Q: A tyrosine on the target, a four helix bundle protein from the Patescibacteria group, touches all three helices of this 63-residue minibinder.

The target is: MTIPSQVTSYKKLQLYQKARLLVLKTYQITSLYPKSELYSLVPQMRRSAMSVLANIVEGYSKESAPEYARFLTISIGSITELEVYLDISLDLGYLSKDKLDKMNTIIIEVKRLLYGSRKRAREKISIK

The starting binder is: MKKKKVSLEEFLEIHADAIIEAAMKGLSDDDVLEETMEFLDENGYKITEEEYDEGVKKFGERI

Predicted complex (target, then binder):
Amino acid sequence: MTIPSQVTSYKKLQLYQKARLLVLKTYQITSLYPKSELYSLVPQMRRSAMSVLANIVEGYSKESAPEYARFLTISIGSITELEVYLDISLDLGYLSKDKLDKMNTIIIEVKRLLYGSRKRAREKISIK
Amino acid sequence: MKKKKVSLEEFLEIHADAIIEAAMKGLSDDDVLEETMEFLDENGYKITEEEYDEGVKKFGERI
Repeated sequence: MTIPSQVTSYKKLQLYQKARLLVLKTYQITSLYPKSELYSLVPQMRRSAMSVLANIVEGYSKESAPEYARFLTISIGSITELEVYLDISLDLGYLSKDKLDKMNTIIIEVKRLLYGSRKRAREKISIK
Repeated sequence: MKKKKVSLEEFLEIHADAIIEAAMKGLSDDDVLEETMEFLDENGYKITEEEYDEGVKKFGERI
């Protein structure tokens, strides 16, 4: 059945799988942050991570290269924002260098896949 | 009617699923608690907010 296959096809994307991991790891590390950040830094970090994933899936579901590229650009902005929050987390002592390095490994891979996927989508846009 | 205690492992899986579902719906972090409680109820579990907070703490400790 082609229709059910289309509904679940994004789950096979490496970009989806790595972005999903990024969301979960962001939740894990921020759950250990001090209560003073519960309504400030923590929700901002979680929103940024969730936005990375949500925009990948939304863009992919449009089945349109221009739309996919547009939503991937939003995801790129969100992961860049998350990087800044992680650097701040280290500076404030909420996150160890080891955990930051582990998060950055995931982020580097997600960014590579985001830029690669956007490039491919842009190459498909039929402006000739 | 079956209201059973959730194991830590089951809680961690359900919580992770709720996080992803919230993200896919465009919901905020505030909604993850509600999503987790809904998923628990659908699986026949019932927990207090104190038990939820303890589970979330354990979720973070896995990293």

What surrounds that tyrosine?

A: Target Y27 meets binder I19, D29, V32 and F59. Nearby, target V23, L24, M50, L53 and V57 offer a nonpolar surface to binder helix 1, while target R46 forms a salt bridge with binder D29. All structures and outcomes here are computed, not measured in an experiment.

Q: What happens with the binder edits A23L and M24L?

A: In helix 1, A23 rests on target M50, and M24 on target Y10 and V57. The mutant is predicted to bind far worse than the start, which remains the running best. It has no reliable placement on the target. Leucine may crowd position 23 or lack methionine's reach at 24.

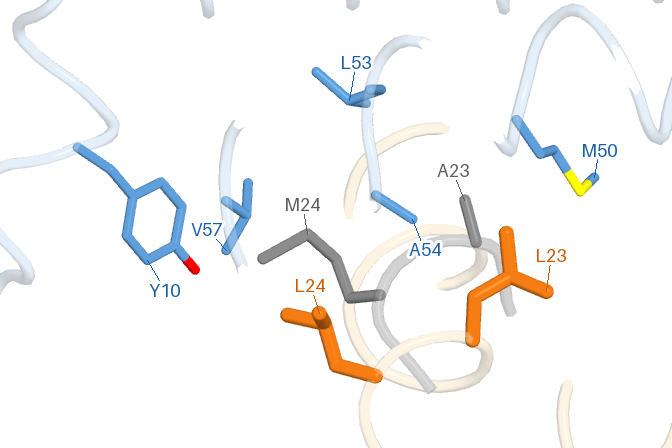
A23L and M24L near target Y10, M50 and V57, with old side chains gray, new ones orange and target residues blue. The close-ups each come from a single predicted structure, whose polar contacts are dashed; some don't hold up in repeat predictions, and the text doesn't count them.

Q: What about F59W?

A: F59, in helix 3, lies against target Y27 and Q28, with a backbone hydrogen bond to Q28. The edit is predicted to boost binding greatly, and this mutant becomes the running best. W59 keeps those contacts and adds target L24, so its larger ring probably covers more nonpolar surface.

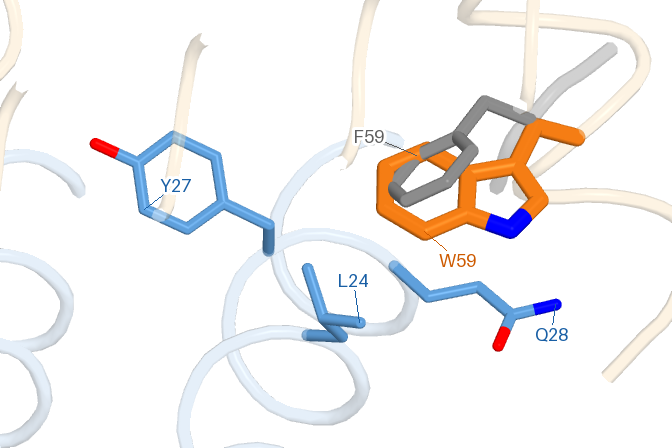
F59W beside target L24, Y27 and Q28.

Q: Building on that, how do I20V and W59L fare?

A: I20, in helix 1, contacts target R20, V23, L24 and L53, while W59 spans target L24, Y27 and Q28. Predicted affinity is much lower than for the running best. V20 loses V23 and L24, L59 keeps only packing against Q28, and binder M24 loses a contact with target L53. Both smaller side chains likely leave gaps.

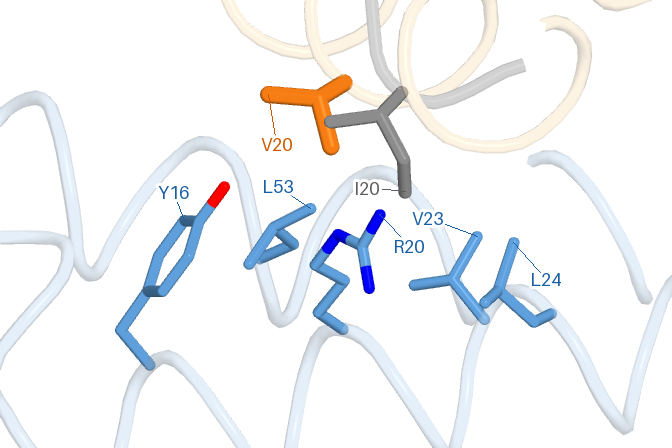
I20V among target R20, V23, L24 and L53.

Q: And A16Y with W59H?

A: A16, in helix 1, shares target L24 with W59. This mutant is predicted to bind far worse, and its position on the target is uncertain. Tyrosine may be too bulky at 16, or histidine too small and polar at 59.

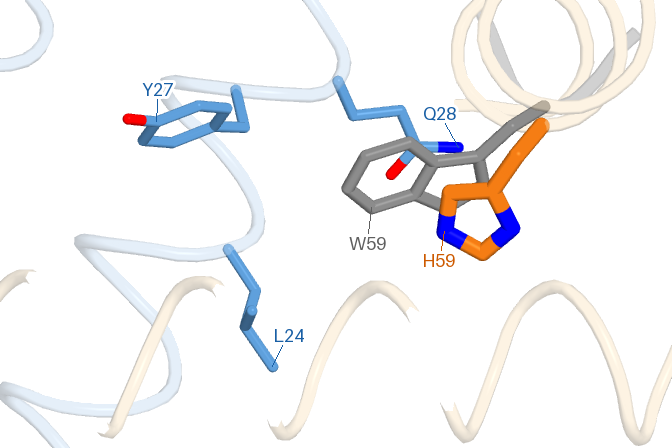
W59H, overlaid on the earlier pose, with target L24, Y27 and Q28.

Q: What do A23I and D29W do?

A: A23 touches target M50. D29, in helix 2, hydrogen-bonds to target Y27 and pairs with target R46. Together the edits are predicted to diminish binding sharply, leaving no dependable pose. Tryptophan cannot form the salt bridge, and isoleucine may crowd M50, so either could be responsible.

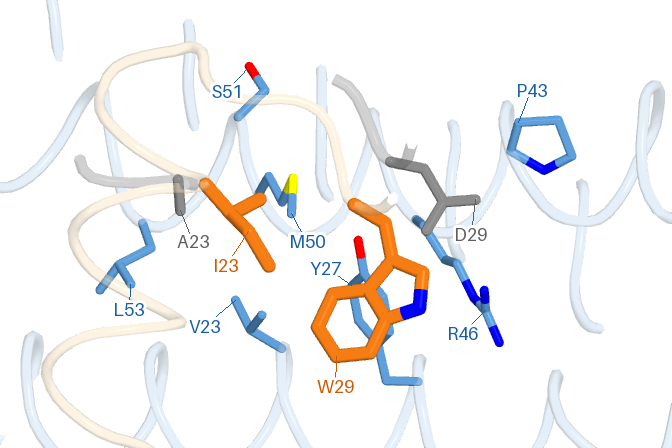
D29W and A23I, overlaid on the earlier pose, near target Y27, R46 and M50.

Q: How about G60A?

A: G60, in helix 3, only grazes target Q28, S31 and L32. Predicted affinity is lower with alanine. A60 does settle against L32, so the contacts don't explain the loss.

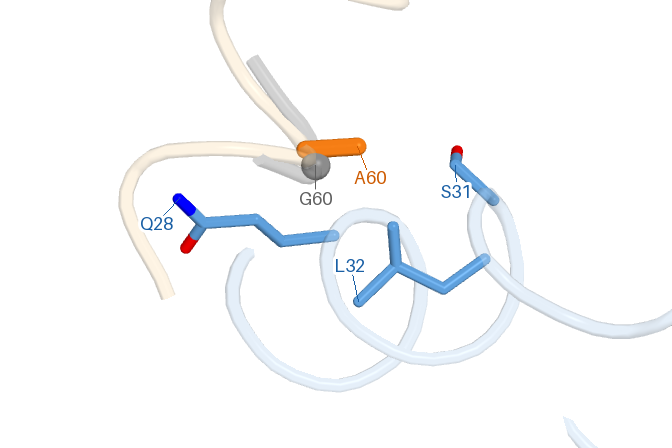
G60A near target Q28, S31 and L32.

Q: What comes of V32E with I63V?

A: V32, in helix 2, leans on target Y27. I63, at the binder's tail, meets target Q28, I29 and K99 in the running best. The mutant is predicted to bind much worse and cannot be placed with confidence. Burying a charge against Y27 may be costly, as may shortening the terminal side chain.

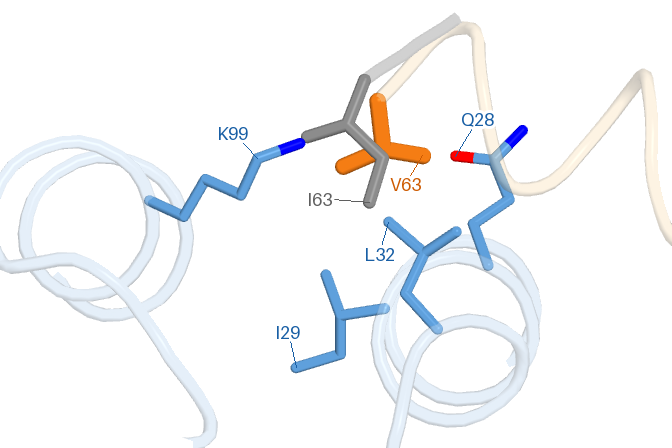
I63V near target Q28, I29 and K99.

Q: And I20A with I63R?

A: I20 sits among target R20, V23, L24 and L53, and I63 beside target I29 and K99. Predicted affinity is far lower, with no clear bound arrangement. Alanine probably leaves a hollow, while arginine would bring positive charge near K99.

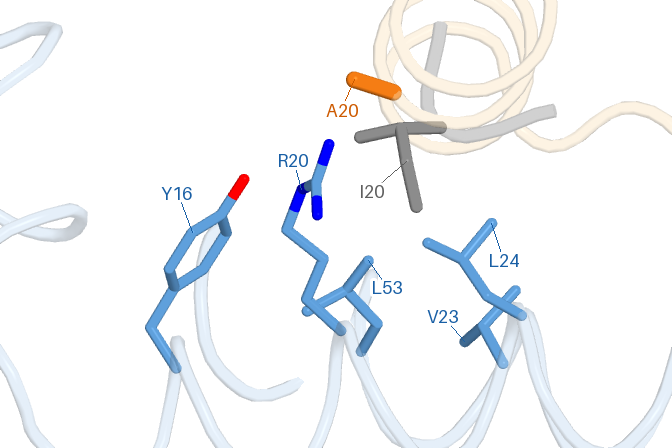
I20A, overlaid on the earlier pose, with target R20, V23, L24 and L53.

Q: What does W59T do alone?

A: W59 covers target L24, Y27 and Q28. This edit is predicted to diminish binding greatly. No trustworthy pose emerges, but threonine is presumably too short to span that surface.

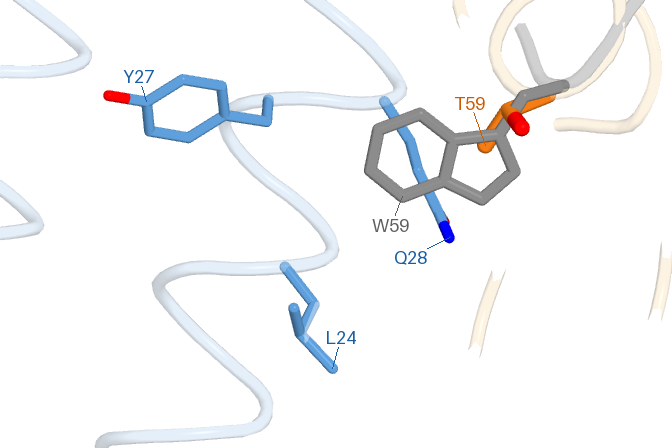
W59T beside target L24, Y27 and Q28.

Q: How does L27I with W59S compare?

A: Binder L27, in a loop, just brushes target M50, whereas W59 lies across target L24, Y27 and Q28. The mutant is predicted to bind far worse, and its contacts are unresolved. Losing the ring could suffice, judging from W59T, so the effect of L27I is unknown.

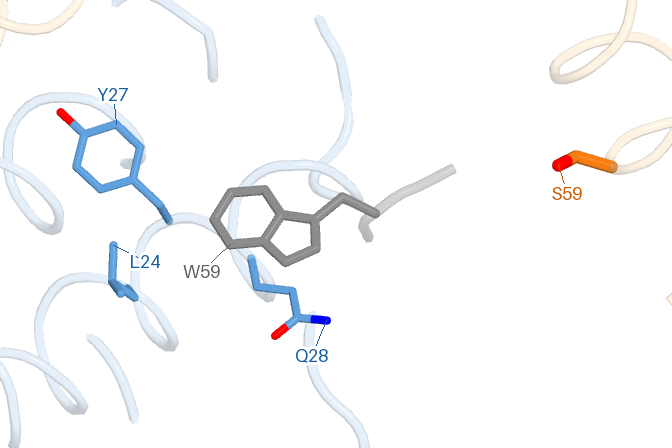
W59S, overlaid on the earlier pose, with target L24, Y27 and Q28.

Q: What about M24I and W59K?

A: In the running best, M24 reaches target L53 and V57, and W59 occupies its patch by target Y27. Predicted affinity is much lower, without a settled pose. Lysine lacks a broad flat face, and branched isoleucine may fit less well than flexible methionine.

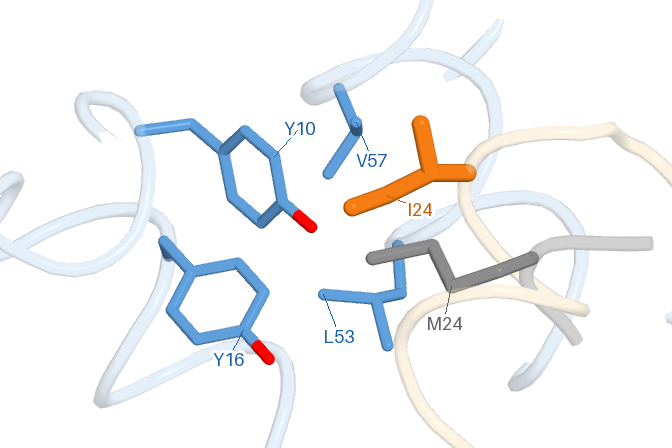
M24I, overlaid on the earlier pose, near target Y10, L53 and V57.

Q: And W59N?

A: The tryptophan contacts target L24 and Y27 as well as polar Q28. With asparagine, the mutant is predicted to bind far worse and has no reliable placement. A small amide could in principle pair with glutamine, but apparently cannot replace the ring's packing.

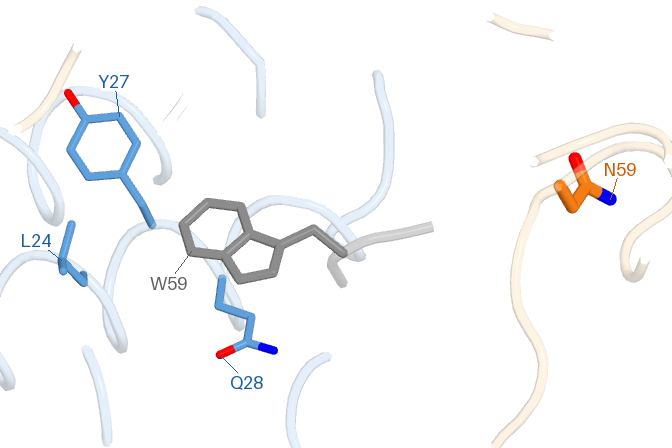
W59N, overlaid on the earlier pose, with target L24, Y27 and Q28.

Q: What does D17E change?

A: D17, in helix 1, makes only glancing contact with target R20. Predicted affinity is about the same, and the running best keeps aspartate. E17 finds no lasting partner, suggesting that this position is peripheral despite the nearby positive charge.

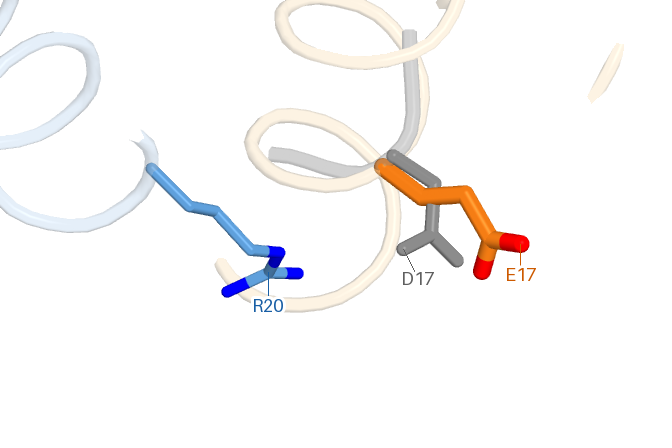
D17E near target R20.

Q: How do V56Y and I63E fare?

A: V56, in helix 3, skims target S31, and I63 touches target Q28, I29 and K99. The pair is predicted to diminish binding severely, leaving the geometry uncertain. Tyrosine may not fit, or glutamate may suit nonpolar I29 poorly even with a lysine nearby.

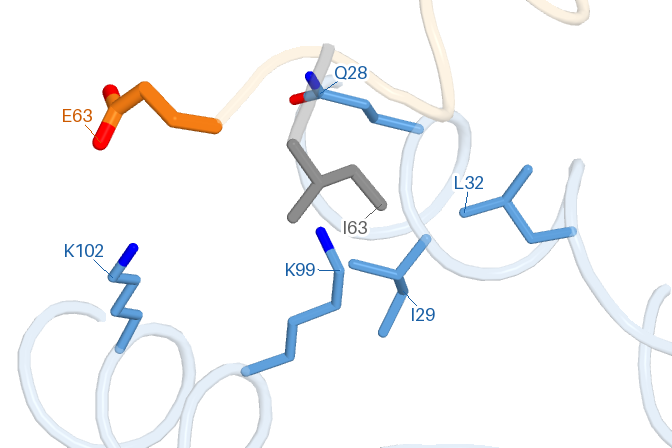
I63E near target Q28, I29, K99 and K102.

Q: And D30E with W59F?

A: D30, in helix 2, has no consistent target contact, while W59 meets target L24, Y27 and Q28. This mutant is predicted to bind much worse, and no convincing pose appears. Restoring phenylalanine probably surrenders the earlier gain. The starting binder does have a defined pose with F59, however, so D30E may also contribute.

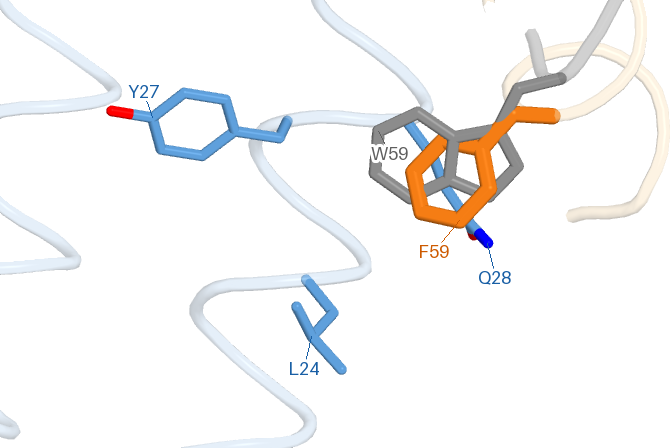
W59F beside target L24, Y27 and Q28.

Q: What happens when I20A accompanies V32M?

A: I20 nestles against target R20, V23, L24 and L53, and V32 against target Y27. Predicted affinity is far lower, and the new contacts cannot be assigned. Lost packing at 20 would fit every mutant that shrinks it, though each carries a second edit.

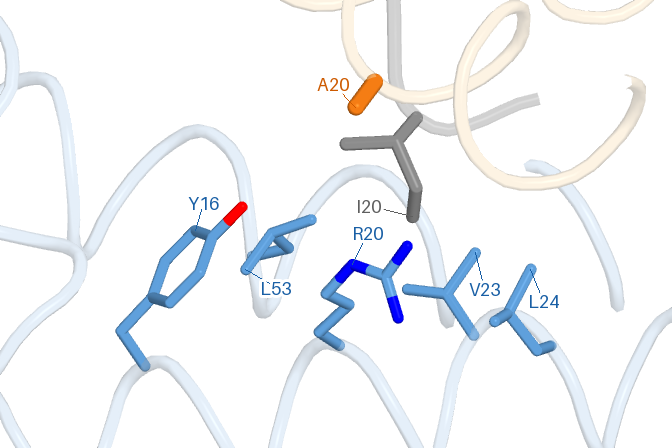
I20A, overlaid on the earlier pose, among target R20, V23, L24 and L53.

Q: What about D29L and V56N?

A: D29 links target Y27 and R46, while V56 hardly reaches target S31. These edits are predicted to diminish binding greatly, with no dependable pose. Leucine can make neither aspartate's hydrogen bond nor its salt bridge, a plausible cause, though asparagine might also weaken helix 3.

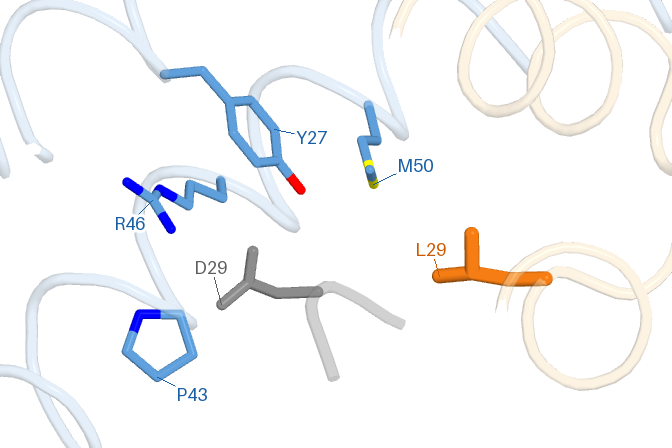
D29L, overlaid on the earlier pose, near target Y27 and R46.

Q: And H15Y with I63F?

A: H15, in helix 1, has no stable target partner, and I63 contacts target Q28, I29 and K99. The mutant is predicted to bind better and becomes the running best. Y15 lightly brushes target Y27. F63 keeps isoleucine's contacts and adds target K25, K102 and M103, probably laying its ring against methionine and the lysines' hydrocarbon stems. That points toward I63F, but neither edit is tested alone.

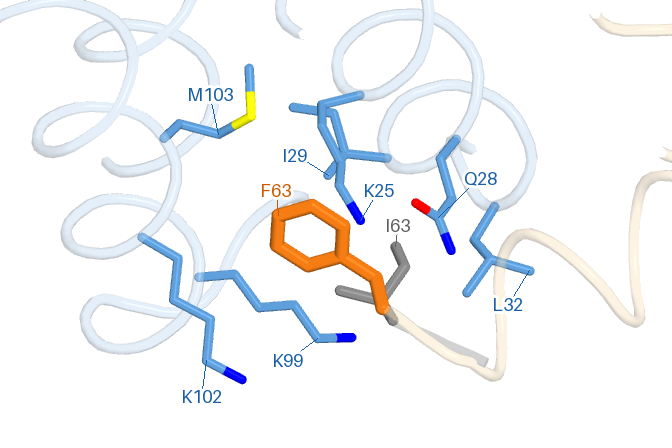
I63F among target K25, Q28, I29, K99, K102 and M103.

Q: Which design is best overall?

A: The one carrying H15Y, F59W and I63F, which is predicted to bind far better than the start.

Its sequence is: MKKKKVSLEEFLEIYADAIIEAAMKGLSDDDVLEETMEFLDENGYKITEEEYDEGVKKWGERF

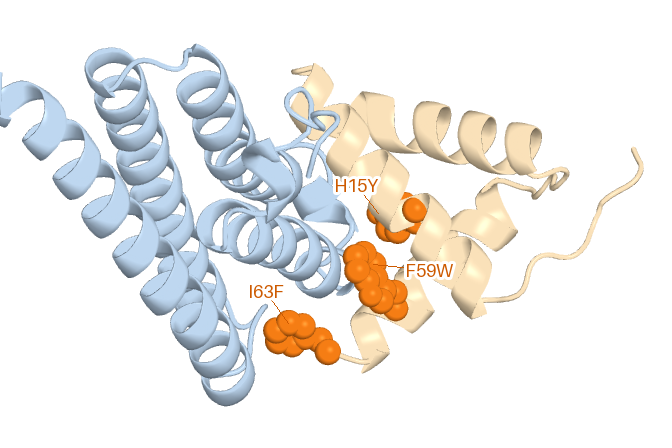
The final complex, with the target pale blue, the binder pale orange and the side chains changed by H15Y, F59W and I63F as orange spheres.

Q: So what does this target want from a binder?

A: The predictions most clearly favor tryptophan at binder position 59, spanning target L24, Y27 and Q28. They also favor phenylalanine at 63, between target I29 and M103, at least alongside binder Y15.

Paired edits give less direct support for the rest. In helix 1, the favored pattern is small alanines at 16 and 23, with nonpolar I20 and M24 reaching toward target L53. In helix 2, it is an acidic D29 for target Y27 and R46, and a compact nonpolar V32 against Y27.

The predictions argue against smaller or polar side chains at 59 and alanine at 60. More tentatively, they disfavor shrinking 20, enlarging 16 or 23, removing the acid at 29, and placing charge at 32 or 63.